# Reshaping a nanobody's CDR3 against a DUF424 family protein

The starting design was a 122-residue nanobody directed at a DUF424 family protein from a Candidatus Woesearchaeota archaeon. All structures and binding outcomes here are computational calls from a predictive model, with nothing measured.

Target: MNFIVAQKQGPHGIILIVTDKDLIGHLFSEGNKQLDLTKEFYHGEEKNKEQVKSILGQAQHLHVTGKHAVALGIEQNLIDPKRILWVQQVPHAEVVME

Starting nanobody: QVQLQESGGGLVQAGGSLRLSCAASGNTSSINAMGWYRQAPGKERELVAGIKSDGSTKYADSVKGRFTISRDNAKNTVYLQMNSLKPEDTAVYYCAVSSSPFDSWDIGFLYWGQGTQVTVSS

Predicted starting complex, target first:
Amino acid sequence: MNFIVAQKQGPHGIILIVTDKDLIGHLFSEGNKQLDLTKEFYHGEEKNKEQVKSILGQAQHLHVTGKHAVALGIEQNLIDPKRILWVQQVPHAEVVME
Amino acid sequence: QVQLQESGGGLVQAGGSLRLSCAASGNTSSINAMGWYRQAPGKERELVAGIKSDGSTKYADSVKGRFTISRDNAKNTVYLQMNSLKPEDTAVYYCAVSSSPFDSWDIGFLYWGQGTQVTVSS
Repeated sequence: MNFIVAQKQGPHGIILIVTDKDLIGHLFSEGNKQLDLTKEFYHGEEKNKEQVKSILGQAQHLHVTGKHAVALGIEQNLIDPKRILWVQQVPHAEVVME
Repeated sequence: QVQLQESGGGLVQAGGSLRLSCAASGNTSSINAMGWYRQAPGKERELVAGIKSDGSTKYADSVKGRFTISRDNAKNTVYLQMNSLKPEDTAVYYCAVSSSPFDSWDIGFLYWGQGTQVTVSS
């Protein structure tokens, strides 16, 4: 599984955005919840799992979206499973690493 | 989960005023940004006004000087004072909040209210 990875400057340092590739360009909505992956915020470079693992821990802020991206964040002990947000079976987590 | 309840919509003559309210309930400790969007028939939903946790605001150009957004953090409530209303302001107005730890409108996870109709007659 490949990911789309973006890196941006944020108020607390580098924001790393990791999204399952097949989710990019889709809007997910369920009840009153929305996750909009059509936004330019999520545009980035394609990377494989090993490439993502090598950079994931360097971020001060992390956005992970999709079952594979979130699972990788959990595997690396960066994501609390109890704080995952779900819409249409798509998991999403946002973490500040301070 | 966060739930949003809008109130304050209705029918008003051009030049009139309305005040919208949106109360958030549930896990509100994670709310950082709050705002109002609107959608007229046949048009896409657009941001009208937003307010961040630091108090900074953003307005659509079409409403600047006429609309004022404010929030009461103790009540988890956002307000939109709409003055000098025009027929083109007619739309369903939706409250939205972000649960993101960043104060940003562009980060994609949002909670939406059910909407309140505003109709401005000429």

Residues are numbered sequentially along each chain, without an antibody numbering scheme.

The nanobody sat on the target mainly through its CDR3 loop. At one end, its Ser100 hydrogen-bonded to the target's Glu94, Pro101 rested against that same residue, and Phe102 lay on the target's Ile15, His61 and His63. Further along, the nanobody's Ile107 met the target's Phe41, and Phe109 covered a patch including Leu35, Leu85 and Val87. The backbones of the nanobody's Gly108, Leu110 and framework Trp112 paired with those of the target's Asp36, Gln34 and Asn32, much like neighboring strands in a sheet.

Every replacement below was made in the nanobody.

## Step 1: Positions 106 and 110

Changing aspartate 106 to glutamate and leucine 110 to glycine gave a predicted loss against the starting design. Asp106 had only grazed the target's Lys39 and Phe41, while Leu110 had made a backbone hydrogen bond with its Gln34. Glutamate keeps the charge on a longer side chain, and glycine makes a backbone more flexible. The variant had no reliable modelled pose, leaving the cause open.

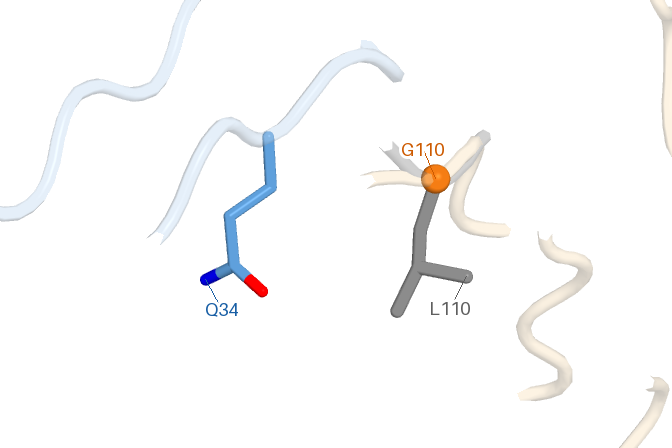
Leucine 110 to glycine beside the target's Gln34, with the old side chain in gray, the new residue in orange and the target in blue. Throughout, dashed lines are the polar contacts of just the one model drawn; the description keeps to bonds found in a majority of the models.

## Step 2: Positions 100 and 102

With serine 100 to arginine and phenylalanine 102 to tyrosine, the design underperformed in silico. Arginine might seem a natural partner for the target's Glu94, but it is far longer than the serine that had bonded there. Tyrosine added a hydroxyl to a ring that had lain against the target's Ile15, His61 and His63. Either could have been hard to accommodate, though the model could not place this variant with confidence.

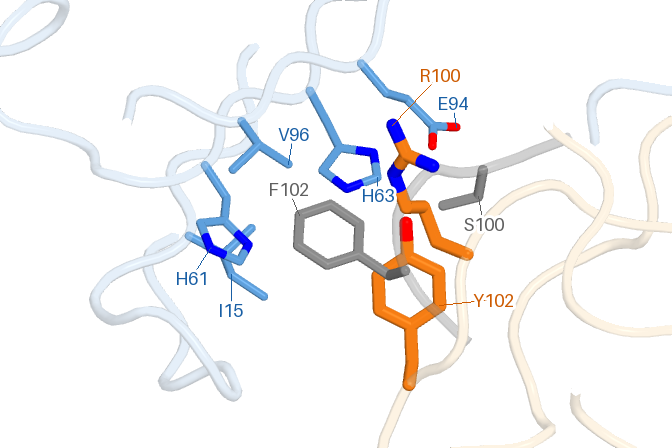
Serine 100 to arginine and phenylalanine 102 to tyrosine, laid onto the earlier pose near the target's Ile15, His61, His63 and Glu94.

## Step 3: Positions 101 and 108

Proline 101 to asparagine, paired with glycine 108 to leucine, produced a predicted loss. Pro101 had leaned on the target's Glu94, and Gly108 had used its backbone to bond with the target's Asp36 and Tyr42. No dependable pose emerged. Glycine allows close approaches and unusual backbone angles, so leucine may have crowded this spot, while removing proline may have loosened the loop.

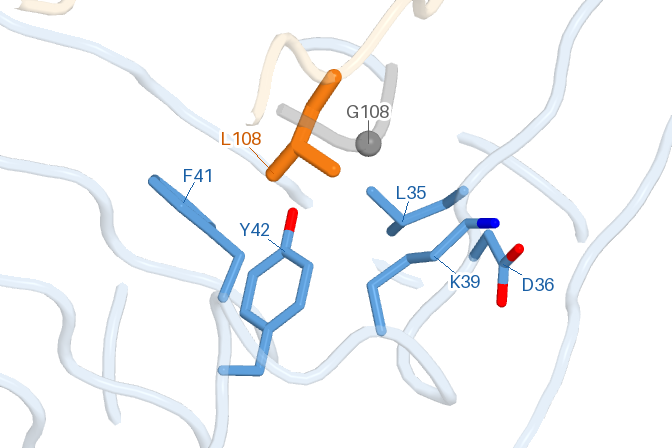
Glycine 108 to leucine near the target's Asp36, Phe41 and Tyr42.

## Step 4: Positions 100 and 108

Serine 100 to histidine and glycine 108 to leucine also underperformed in silico. Both put bulk where a small residue had been hydrogen-bonding, to the target's Glu94 in one case and its Asp36 and Tyr42 in the other. The pose was again uncertain. Leu108 had now featured in two losses, which cast suspicion on it without isolating it.

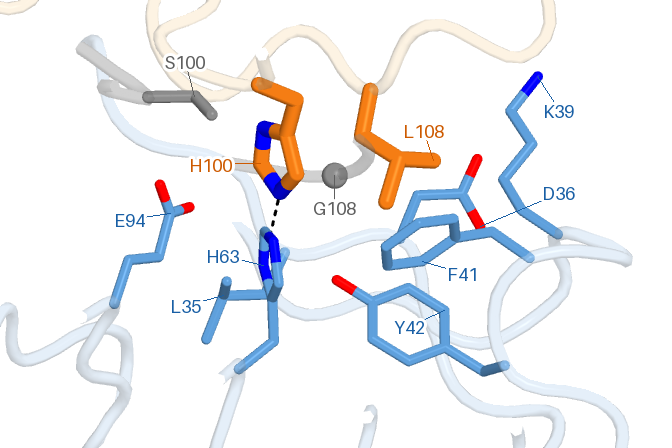
Serine 100 to histidine and glycine 108 to leucine, with the target's Asp36, Tyr42, His63 and Glu94.

## Step 5: Positions 98 and 110

Combining serine 98 to histidine with leucine 110 to glycine left predicted binding about level, and the starting design remained the current lead. Position 98 made no stable contact with the target before or after. Gly110 kept the backbone bond to the target's Gln34, which needs no side chain. Leucine therefore looked dispensable, hinting that Glu106, or its pairing with glycine, lay behind the loss in step 1.

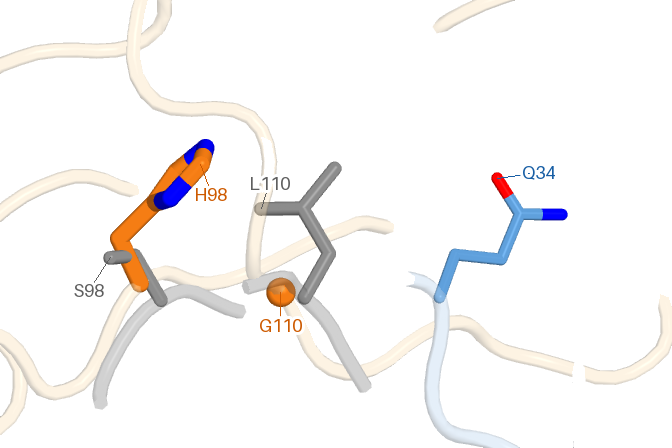
Serine 98 to histidine and leucine 110 to glycine, shown with the target's Gln34.

## Step 6: Positions 101 and 109

Proline 101 to lysine and phenylalanine 109 to methionine together outperformed the starting design in silico and became the current lead. Where proline had simply rested on the target's Glu94, Lys101 made a backbone hydrogen bond to it and also packed against the target's Val96. Unlike proline, lysine has a backbone NH to donate, which may explain the new bond.

Met109 stayed on the target's Leu35 and Leu85 but gave up phenylalanine's contacts with Lys33, Val87 and His92. A flexible hydrophobic side chain apparently sufficed there. The nanobody's Gly108 also lost its bond to the target's Tyr42. Neither replacement can take the credit alone.

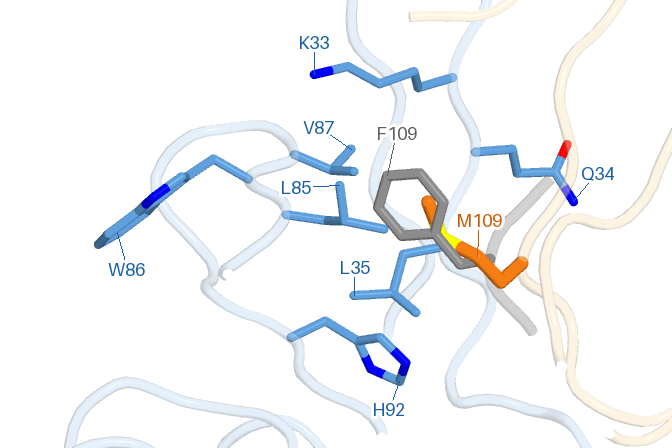
Phenylalanine 109 to methionine among the target's Lys33, Leu35, Leu85, Val87 and His92.

## Step 7: Positions 107 and 108

Isoleucine 107 to methionine with glycine 108 to arginine brought a large predicted loss against the current lead. In that lead, Ile107 packed against the target's Phe41 and bonded through its backbone to Tyr42, while Gly108 paired with the target's Asp36. The variant could not be placed reliably. Arginine's charge might have suited the aspartate, but its bulk plausibly interfered with the close backbone approach.

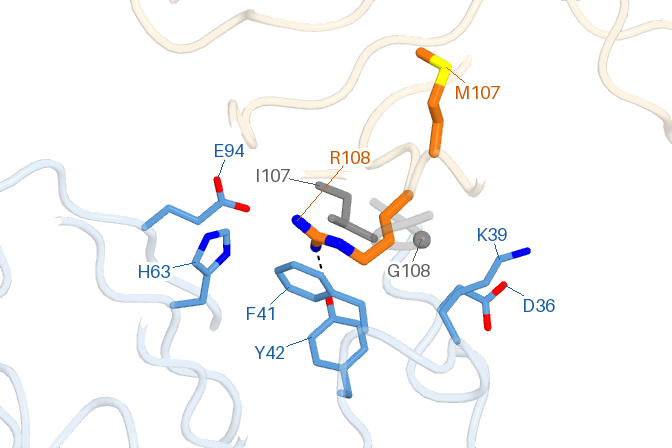
Isoleucine 107 to methionine and glycine 108 to arginine near the target's Asp36, Phe41 and Tyr42.

## Step 8: Positions 107 and 108

The design carrying isoleucine 107 to glutamine and glycine 108 to glutamate underperformed badly in silico. Glutamine offered a polar group to the target's Phe41 in place of a hydrophobic one, and glutamate put a negative charge at the position that had paired with its Asp36. No trustworthy pose was found. With both charges faring poorly at 108, having any side chain there seemed a likelier problem than charge.

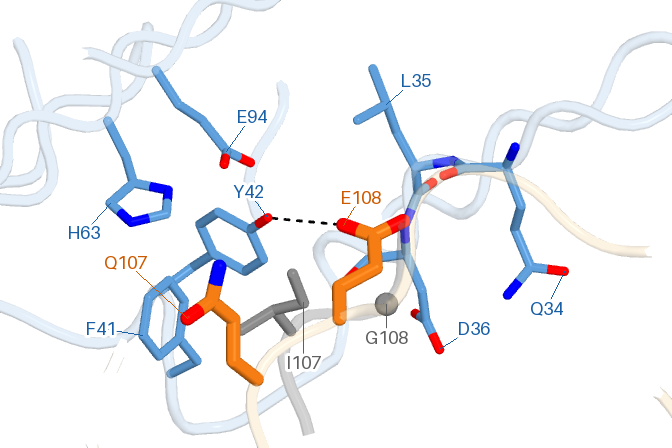
Isoleucine 107 to glutamine and glycine 108 to glutamate beside the target's Asp36, Phe41 and Tyr42.

## Step 9: Positions 108 and 111

A large predicted loss followed glycine 108 to tryptophan and tyrosine 111 to serine. The first put the largest side chain at the backbone contact with the target's Asp36, and the second removed a ring that had lain along its Lys33. The model settled on no clear pose. Hydrophobic, charged and aromatic residues at 108 had all accompanied losses, though always with a second replacement.

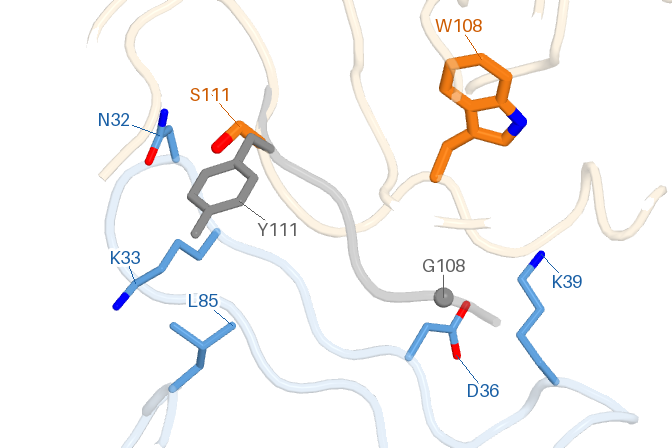
Glycine 108 to tryptophan and tyrosine 111 to serine, laid onto the earlier pose near the target's Lys33 and Asp36.

## Step 10: Positions 100 and 110

Serine 100 to phenylalanine plus leucine 110 to arginine delivered a predicted gain, and both were carried forward in the current lead. Phe100 traded serine's hydrogen bond for packing against the target's His63 and Glu94. Arg110 kept the backbone bond to the target's Gln34 and reached much further than leucine had. It lay against the target's Leu35, Leu85 and His92, hydrogen-bonded to Tyr42 and His92, and formed a salt bridge with Glu94. A long hydrocarbon stem with a charged tip is a sensible match for such a mixed surface, although the two replacements were not separated.

The rest of the loop adjusted. The nanobody's Ser99 picked up a bond to Glu94, its Phe102 moved from the target's Phe41 to Pro11, and its Asp103 met Phe41 instead. Gly108 lost its pairing with the target's Asp36, and Met109 left the target's Leu35.

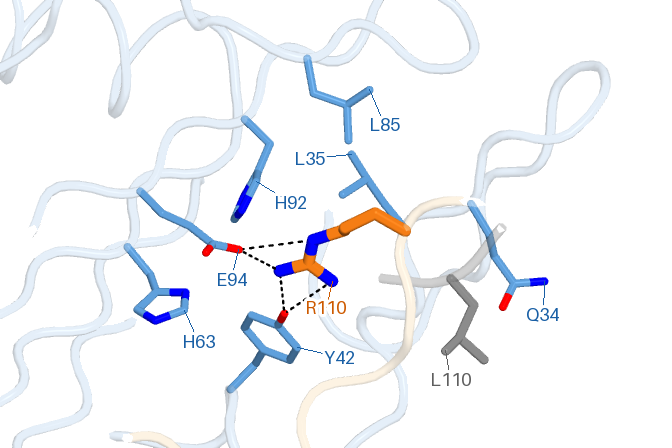
Leucine 110 to arginine with the target's Gln34, Leu35, Tyr42, Leu85, His92 and Glu94.

## Step 11: Positions 100 and 102

Taking phenylalanine 100 to serine and phenylalanine 102 to histidine caused a large predicted loss. Phe100 had covered the target's His63 and Glu94, and Phe102 its Pro11, His12 and Val96. Making both positions smaller and more polar may have removed too much packing at once, but there was no convincing pose to confirm it.

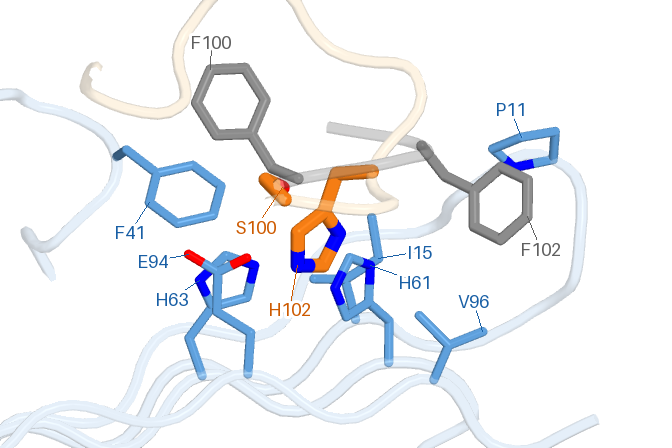
Phenylalanine 100 to serine and phenylalanine 102 to histidine, laid onto the earlier pose near the target's Pro11, His63, Glu94 and Val96.

## Step 12: Positions 99 and 102

With serine 99 to leucine and phenylalanine 102 to histidine, the design underperformed by a wide margin in silico. Leu99, lacking serine's hydroxyl, only brushed the target's Leu85 and Glu94. His102 left the target's Pro11, His12 and Val96 for a faint contact with Ile15. The nanobody shifted, regaining the Gly108 pairing with the target's Asp36 but losing other contacts, including Ile107's bond to the target's Tyr42. Each replacement seemed to suit its surroundings less well than the original.

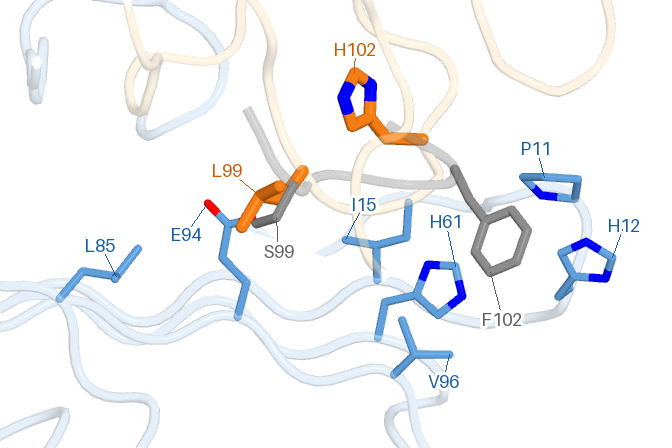
Serine 99 to leucine and phenylalanine 102 to histidine near the target's Pro11, Ile15, Leu85, Glu94 and Val96.

## Step 13: Positions 30 and 99

Serine 30 to glycine, in CDR1, and serine 99 to glutamate added up to a predicted loss. Position 30 had no lasting target contact in either form. Glu99 hardly reached the target's Glu94, to which serine had bonded, and the nanobody's Arg110 lost its salt bridge to that residue. Repulsion between the two glutamates is a reasonable inference.

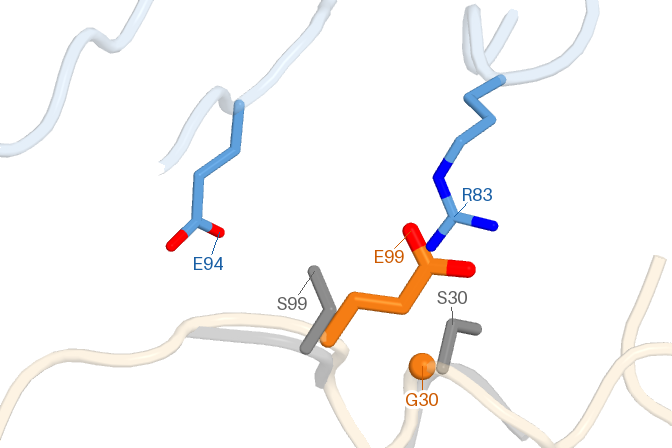
Serine 30 to glycine and serine 99 to glutamate, with the target's Arg83 and Glu94.

## Step 14: Positions 98 and 102

The pairing of serine 98 to aspartate and phenylalanine 102 to histidine underperformed the current lead in silico. Ser98 had skimmed the target's Glu94, whereas Asp98 made no persistent contact. His102 again gave up phenylalanine's packing, and only grazed the target's Lys8 and Ile15. The pose moved, bringing the nanobody's Phe100 onto the target's Phe41 and taking Arg110 off the target's Leu35. Histidine appeared to be a poor substitute for the more hydrophobic ring.

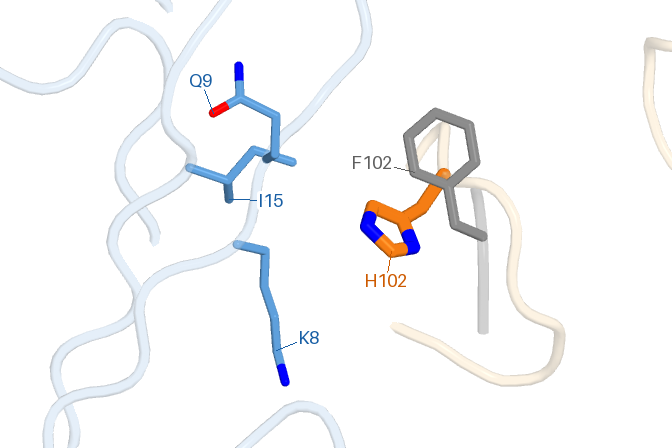
Phenylalanine 102 to histidine near the target's Lys8, Gln9 and Ile15, with the old binder laid onto the new pose.

## Step 15: Positions 99 and 100

Serine 99 to leucine alongside phenylalanine 100 to serine resulted in a large predicted loss. Ser100 hydrogen-bonded to the target's Glu94 in place of phenylalanine's packing, but Leu99 lost serine's bond and scarcely met that residue. The Arg110 salt bridge disappeared, as did the contact between the nanobody's Asp103 and the target's Phe41. As in step 12, leucine may have been ill-suited to a position beside a charged group.

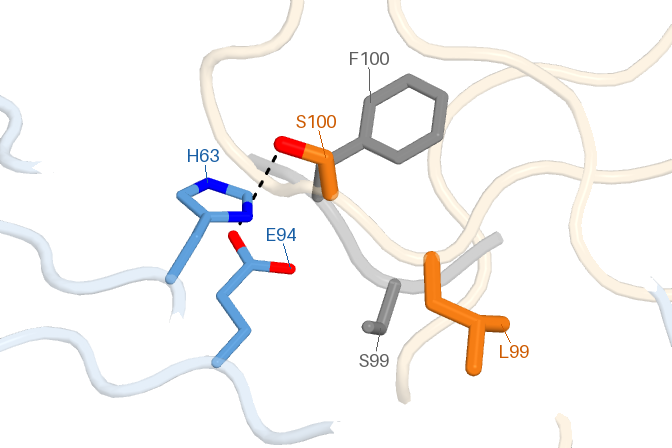
Serine 99 to leucine and phenylalanine 100 to serine beside the target's His63 and Glu94.

## Step 16: Positions 100 and 102

Replacing both rings, phenylalanine 100 to tyrosine and phenylalanine 102 to aspartate, made the design underperform heavily in silico. Tyrosine kept an aromatic ring at the position facing the target's His63 and Glu94. Aspartate was the more drastic change, putting a small charged group where phenylalanine had met the target's Pro11, His12 and Val96. That makes it the likelier cause, though the pose was too uncertain to tell.

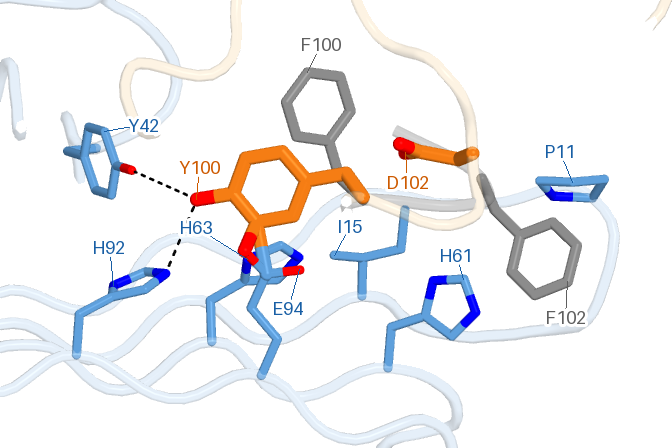
Phenylalanine 100 to tyrosine and phenylalanine 102 to aspartate near the target's Pro11, Ile15, His63 and Glu94.

## Step 17: Positions 98 and 100

Serine 98 to aspartate with phenylalanine 100 to serine outperformed the current lead in silico and replaced it. Asp98 gave up serine's faint contact with the target's Glu94, while Ser100 exchanged packing for a hydrogen bond to it. The pose shifted. The nanobody's Lys101 regained its backbone bond to Glu94 and its contact with the target's Val96, and Phe102 moved from the target's Pro11 back to Phe41. Ser99 lost its bond to Glu94, and Asp103 left Phe41.

Both replacements had appeared in predicted losses, but always beside His102 or Leu99, so context evidently mattered. Asp98 may have acted through the loop's shape, since its own contacts offer no explanation.

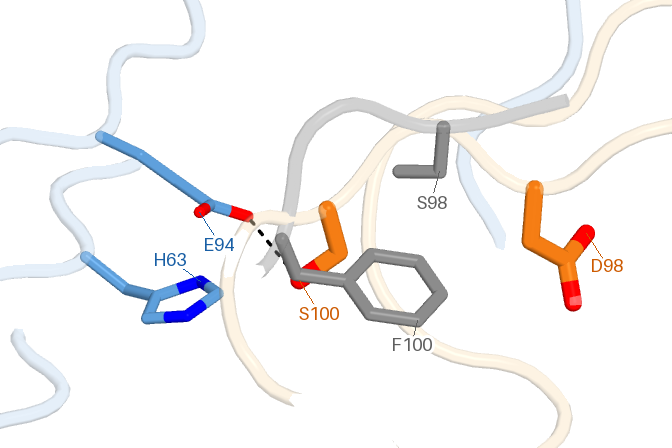
Serine 98 to aspartate and phenylalanine 100 to serine, with the target's His63 and Glu94.

## What this target wants from a binder

The design from step 17 was the best overall, with a large predicted gain over the start and a moderately confident modelled interface. It carried serine 98 to aspartate, proline 101 to lysine, phenylalanine 109 to methionine and leucine 110 to arginine.

Final nanobody: QVQLQESGGGLVQAGGSLRLSCAASGNTSSINAMGWYRQAPGKERELVAGIKSDGSTKYADSVKGRFTISRDNAKNTVYLQMNSLKPEDTAVYYCAVDSSKFDSWDIGMRYWGQGTQVTVSS

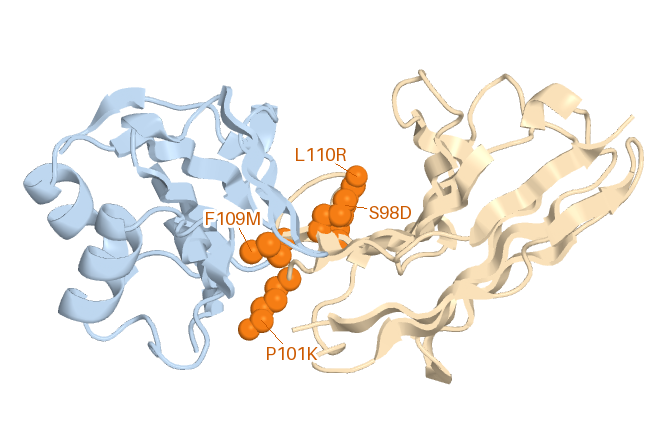
The final complex, with the target in pale blue, the nanobody in pale orange and side chains that differ from the start as orange spheres.

The predictions favor a binder that pairs its backbone with the target's Asn32 and Gln34, here through positions 112 and 110, and offers hydrogen bonds to Glu94. Ser100 and the backbone of Lys101 supplied the latter, although phenylalanine also worked at 100 in another pose. Arginine was favored at 110 as part of a pair, but in the final model it packed against Gln34, so its earlier salt bridge does not appear essential.

Around those bonds, the predictions favor hydrophobic packing: the nanobody's Phe102 on the target's Ile15 and Phe41, Ile107 on Phe41, Met109 on Leu85 and Val87, and Tyr111 along Lys33. They also favor keeping glycine at 108, where the backbone bonded to the target's Tyr42.

They disfavor any of the larger residues tried at 108, more polar substitutes for Phe102, and leucine or glutamate at 99. Because every replacement was tested in a pair, these preferences are inferences, firmest at 102 and 108, where losses recurred with different partners.